The target was a DUF1893 domain-containing protein from Treponema sp.

Target sequence: MNNIELAKEEFLKGNYTFVMAGEGKIITNTDKGLSPIIELIESGDDFSEYAVCDKITGRAAAFLYVLLGIEAVHAKKMAKLAIQILDRAEIKYSYDELIETVLDSEMKEIDPVELSVLRSGSAVQAINDIKSALSK

Starting binder: GPEEVYEKLLEFLAEEVDDEELKEKLEELLEKIKNPKNSDELAEILEEALEFLREVFPEDSEDYREAMIKAVSFYSELVFRRNR

Predicted structure:
Amino acid sequence: MNNIELAKEEFLKGNYTFVMAGEGKIITNTDKGLSPIIELIESGDDFSEYAVCDKITGRAAAFLYVLLGIEAVHAKKMAKLAIQILDRAEIKYSYDELIETVLDSEMKEIDPVELSVLRSGSAVQAINDIKSALSK
Amino acid sequence: GPEEVYEKLLEFLAEEVDDEELKEKLEELLEKIKNPKNSDELAEILEEALEFLREVFPEDSEDYREAMIKAVSFYSELVFRRNR
Repeated sequence: MNNIELAKEEFLKGNYTFVMAGEGKIITNTDKGLSPIIELIESGDDFSEYAVCDKITGRAAAFLYVLLGIEAVHAKKMAKLAIQILDRAEIKYSYDELIETVLDSEMKEIDPVELSVLRSGSAVQAINDIKSALSK
Repeated sequence: GPEEVYEKLLEFLAEEVDDEELKEKLEELLEKIKNPKNSDELAEILEEALEFLREVFPEDSEDYREAMIKAVSFYSELVFRRNR
């Protein structure tokens, strides 16, 4: 069973926001938002042999997956603009549902973190833009 | 082309707007979409469209939400077309 199938299988077992699988390990997360992914990036660990099953993948998350260097992402819901980033980085992707954008928790506005990366020209710039948006 | 995408957005918004000042803002937005040079200009286009929609529609209205989604859809098409 490959890494993406392992991540998807574990995702079904709990109430997770994402699951990562690689190198015989499983990493799970239940916290909302992008801070857990940023923590993984800043750990300095190598995730190049990992795949992710994600509840919702927006453009901001896609930039962070570029920095993680993961091999594949499957999302329950994936934003169209995330695909542009994943395609350019040659990260394999799949989804259950394609959505236009990620909305805030009240489902009324575009998620402010998505707006924070509109001008991000690189994943390195994007993580800084995301951190700034999260500190508000 | 990108002009066709924003012409459809402008036509949709013009049907919802009677205010002359808001129509001028729509026309300025349309002129910006004709030749977006880079991702910064594309970002400005979406941001200005969203600000315009907040002036036209009540904050929590379904009409606002639908228009917002359409604006993102048009923005996405421009992003994908520019990167083809």

All structures and binding outcomes below were computed by a predictive model, not measured.

## Design 1

The starting binder, the first reference, received Y64->M and I69->R in helix 4. Y64 had packed against and hydrogen-bonded to target E109, while I69 lay against target E100. Predicted affinity was much lower, and no reliable pose emerged. Losing the ring at 64 or introducing a long, charged side chain at 69 may have unsettled the fit.

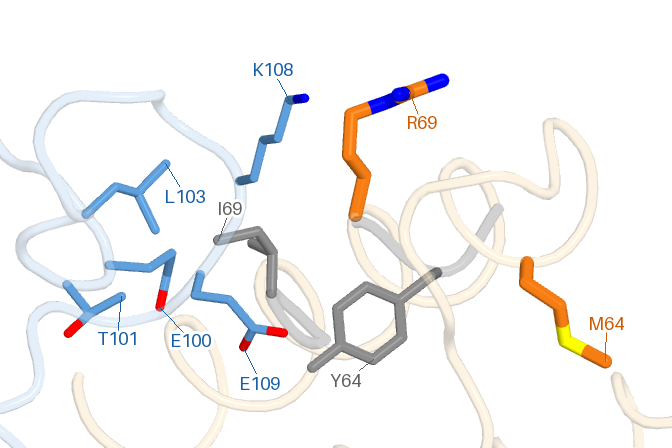
I69->R and Y64->M overlaid on the reference pose near target E100 and E109, with old side chains gray, new ones orange and target residues blue. Each close-up shows one of several predicted models, with close polar atoms joined by dashes; the description keeps to bonds found in a majority of the models.

## Design 2

S73->A and S76->N replaced helix 4 serines that had grazed target E100 and rested on target L81, respectively. The modelled interaction got stronger, making this the reference. A73 packed against E100, while N76 kept L81 and hydrogen-bonded to E100, including its backbone. The amide probably reached partners that serine could not, although the changes were not tested separately.

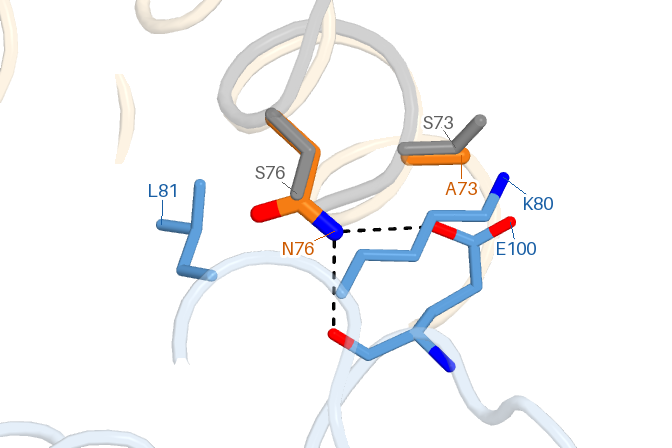
S76->N and S73->A with target K80, L81 and E100.

## Design 3

E44->Y and L50->W in helix 3 accompanied Y75->P in helix 4. On the target, E44 had brushed R119, L50 had contacted I110, and Y75 had packed against L81 and L118 and hydrogen-bonded to R59. Predicted affinity fell sharply, and the binder could not be placed reliably. Proline likely disrupted the helix, and tryptophan may have crowded I110.

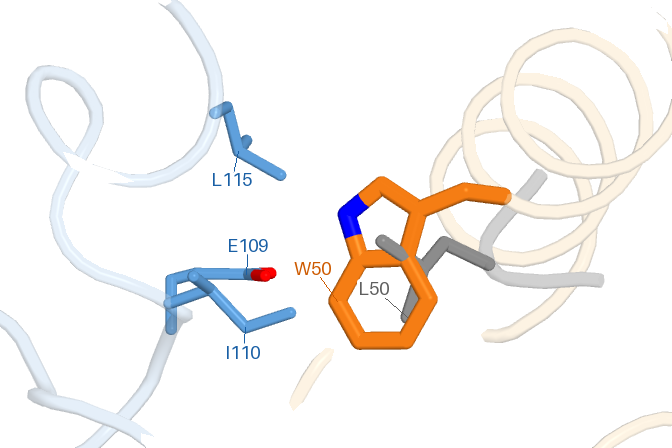
L50->W overlaid on the reference pose near target E109, I110 and L115.

## Design 4

L46->F altered a helix 3 residue resting on target L118, and A71->I a helix 4 residue with no persistent target contact. Predicted affinity was higher, and both changes entered the reference. F46 stayed on L118, I71 remained off the interface, and binder Y75 lost its hydrogen bond to target R59. Fuller hydrophobic packing, against L118 or within the binder, may explain the gain.

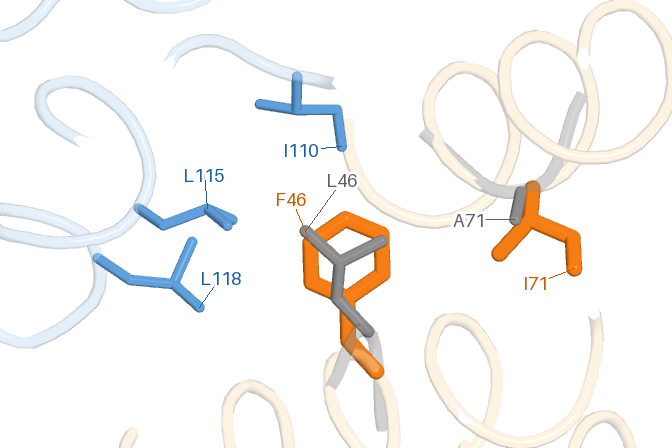
L46->F and A71->I with target I110, L115 and L118.

## Design 5

The changes were E47->K, Y64->F and I69->M. Binder E47 had contacted target L118 and formed a salt bridge with R119, while Y64 and I69 met target E109 and E100. Predicted affinity was essentially unchanged, so the reference stood. K47 lost the salt bridge, but binder D40 formed one with R119, perhaps compensating. F64 still packed against E109, suggesting that the hydroxyl was dispensable, and M69 also reached target T101.

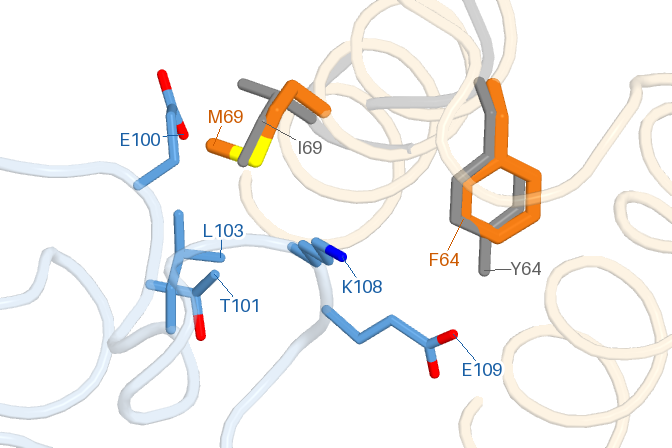
I69->M and Y64->F with target E100, T101 and E109.

## Design 6

In helix 4, E77->Y replaced a salt-bridge partner of target K80, and V79->M a residue lying against target L81. The modelled interaction got weaker. M79 kept L81 and added a hydrogen bond to target Q84 through its backbone, but Y77 made no lasting contact. The lost charge pair plausibly outweighed that addition.

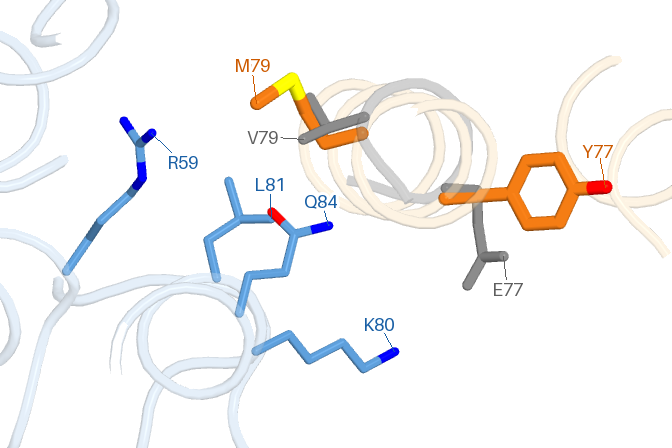
V79->M and E77->Y with target K80, L81 and Q84.

## Design 7

E47->D and E77->F altered the glutamates paired with target R119 and K80. Predicted affinity was far lower. D47 preserved its salt bridge but no longer packed against target L118, presumably being too short, and F77 had no stable target partner. An aromatic residue again seemed a poor substitute for the acid facing K80.

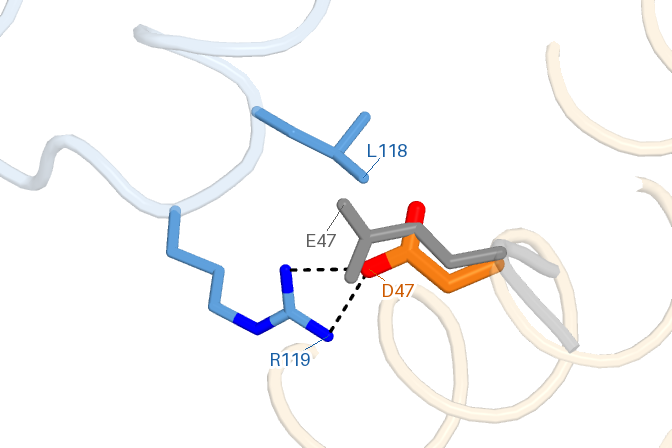
E47->D with target L118 and R119.

## Design 8

This design combined A43->V, F52->Q and E77->D. In helix 3, A43 had packed against target L118 and R119, whereas F52 lay off the interface; E77 paired with target K80. The modelled interaction strengthened, and this became the reference. V43 and D77 kept their partners, Q52 engaged none, and binder N76 gained contact with K80. Valine may have filled its space better, or the shorter acid drawn K80 closer.

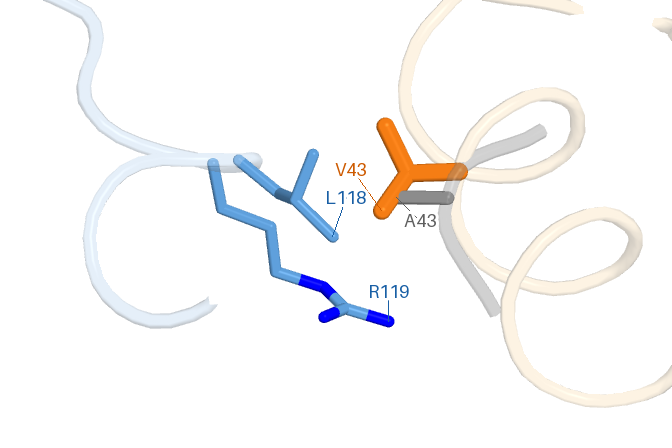
A43->V with target L118 and R119.

## Design 9

M68->L and R82->L were made in helix 4. M68 had nestled against target L103, E109 and I110, while R82 had no regular target contact. A large drop in predicted affinity followed, with no dependable pose. The contacts did not establish a cause, and removing the arginine may have affected the binder itself.

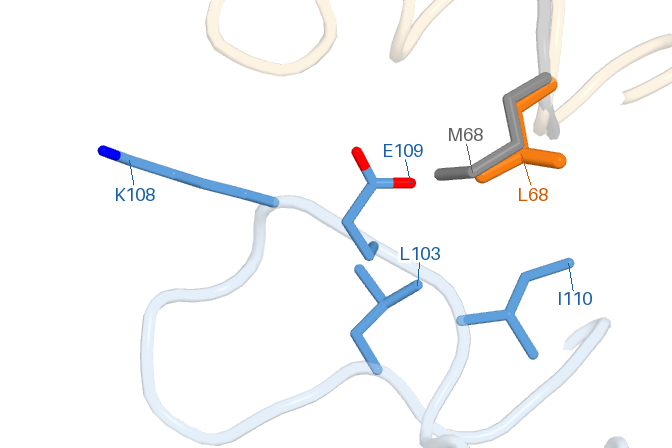
M68->L overlaid on the reference pose near target L103, E109 and I110.

## Design 10

Helix 4 received I69->F, N76->M and N83->S. On the target, I69 had touched E100, N76 had hydrogen-bonded to E100 and packed against K80 and L81, and N83 had skimmed Q84 and R88. The modelled interaction was much weaker and the pose uncertain. Methionine could not reproduce the amide's hydrogen bonds, a likely cost, and phenylalanine may have been too bulky at 69.

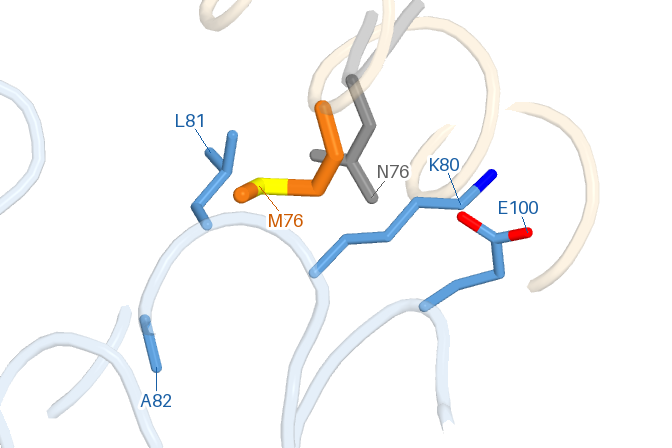
N76->M overlaid on the reference pose near target K80, L81 and E100.

## Design 11

L9->A changed a helix 1 residue away from the interface, and F80->L a helix 4 ring spanning target K80, L81 and Q84. Predicted affinity declined steeply. Binder L80 reached only L81, and binder Y75 and N76 lost their packing against L81 and K80, respectively. Leucine probably covered this patch too poorly, though A9 may also have loosened the fold.

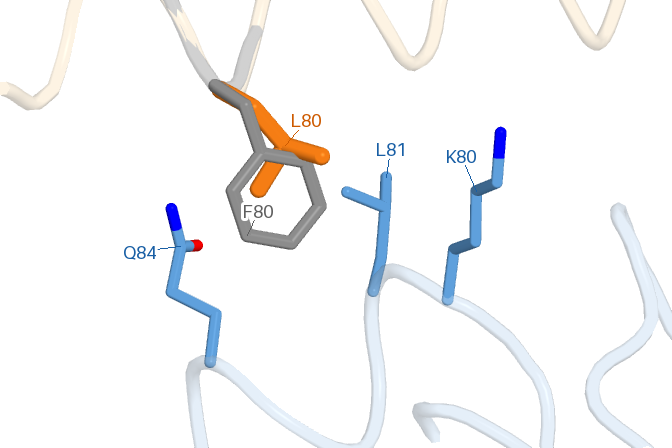
F80->L with target K80, L81 and Q84.

## Design 12

E44->Y and N83->D altered peripheral residues near target R119 and Q84, respectively, while I69->G removed a side chain touching target E100. The modelled interaction weakened greatly, leaving no trustworthy pose. Glycine offers no side-chain packing and destabilizes helices, making it a plausible cause, although Y44 had also appeared in design 3.

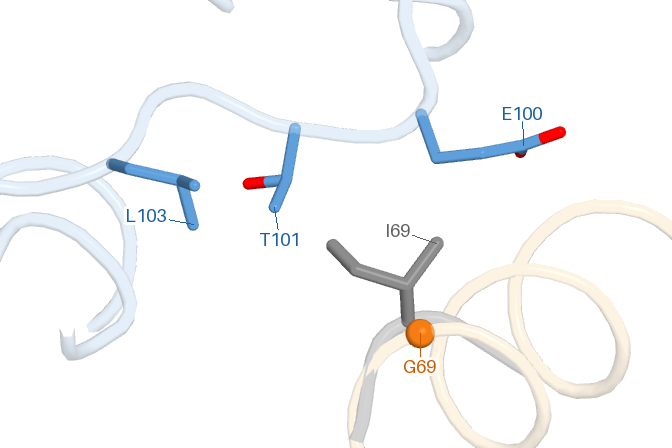
I69->G overlaid on the reference pose near target E100, T101 and L103.

## Design 13

F46->L and L50->F exchanged the helix 3 residues facing target L118 and I110. Predicted affinity was much lower. F50 still met I110, but L46 only grazed L118. Binder Y75 also lost L118, and the salt bridge to target R119 passed from binder E47 to D40. Moving the ring one turn along the helix apparently disturbed the packing around L118.

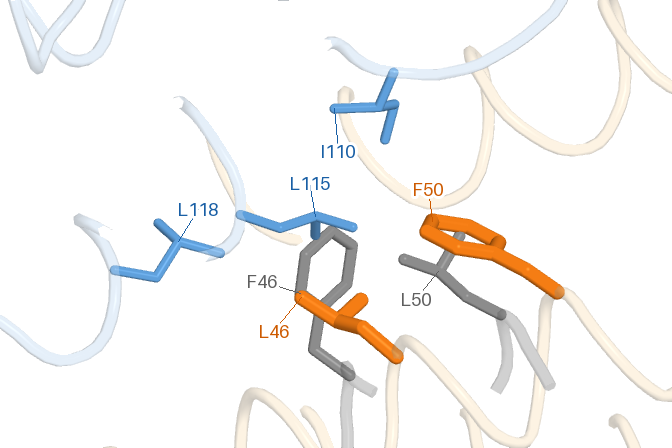
L50->F and F46->L with target I110, L115 and L118.

## Design 14

Y64->H and M68->L changed two residues packed against target E109, with M68 also reaching L103 and I110. The modelled interaction stayed about as strong, and the reference was retained. H64 only brushed target K108 and E109, while L68 kept E109 and I110 and binder I69 took over L103. This tolerance of L68 suggested that R82->L had been the greater problem in design 9.

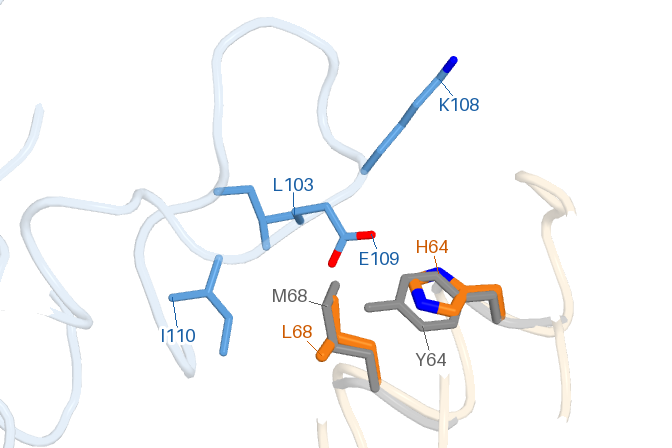
M68->L and Y64->H with target L103, K108, E109 and I110.

## Design 15

F46->W and E47->K replaced neighbors resting on target L118, the latter also paired with R119. Predicted affinity fell a long way, and no credible pose was found. Because K47 had been tolerated in design 5, oversized tryptophan was the likelier cause, though the surrounding sequence differed.

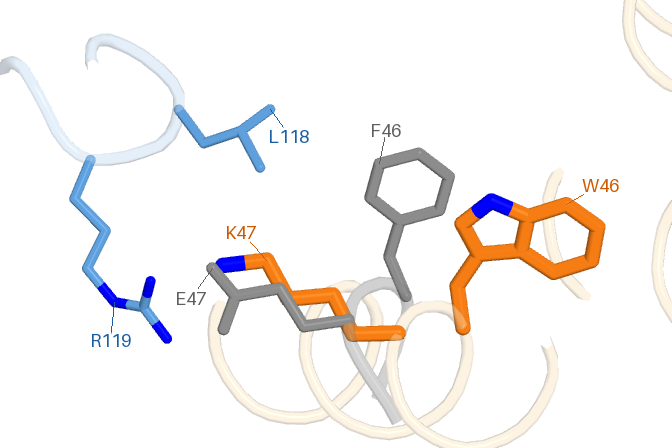
E47->K and F46->W overlaid on the reference pose near target L118 and R119.

## Design 16

Y64->Q and N76->I replaced the residues hydrogen-bonded to target E109 and E100. The modelled interaction became far weaker, with the binder's placement unresolved. Like methionine, isoleucine at 76 lacked a hydrogen-bonding side chain, and glutamine at 64 lacked the ring shared by the tolerated replacements. Either may have contributed.

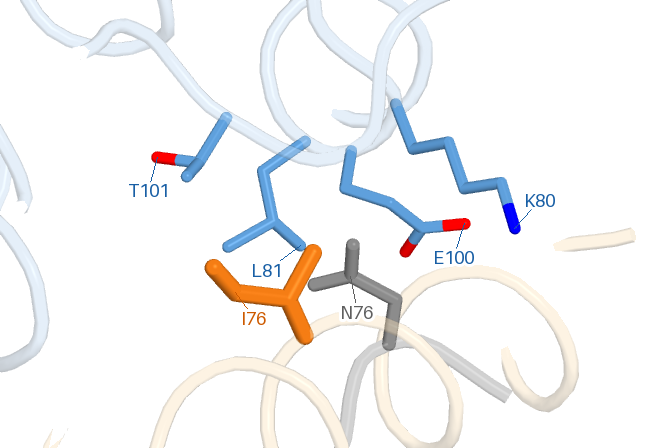
N76->I with target K80, L81, E100 and T101.

## What the predictions favored

Design 8 was best overall, with a confidently modelled interface and much higher predicted affinity than the start. It carried A43->V, L46->F, F52->Q, A71->I, S73->A, S76->N and E77->D.

Final binder: GPEEVYEKLLEFLAEEVDDEELKEKLEELLEKIKNPKNSDELVEIFEEALEQLREVFPEDSEDYREAMIKIVAFYNDLVFRRNR

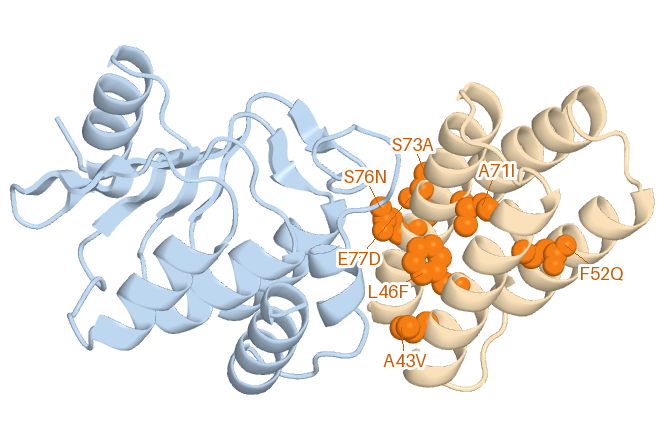
The final complex, with the target pale blue, the binder pale orange and side chains differing from the start as orange spheres.

Helices 3 and 4 carried the interface, though grouped changes left individual contributions uncertain. The predictions favored well-fitted hydrophobic residues: binder V43, F46 and Y75 on target L118; L50, M68 and V72 around target I110; and V79 and F80 on target L81. Near target E100, they favored alanine at 73, asparagine at 76, and isoleucine or methionine at 69. A ring suited position 64, beside target E109.

An acid at 77 facing target K80 was preferred. Binder E47, R54 and D60 supplied further salt bridges to target R119, E109 and K108, respectively, although the first appeared replaceable.

The predictions argued against proline or glycine in helix 4, larger aromatics at 50, tryptophan at 46, hydrophobic replacements at 76 or 77, and a smaller side chain at 80.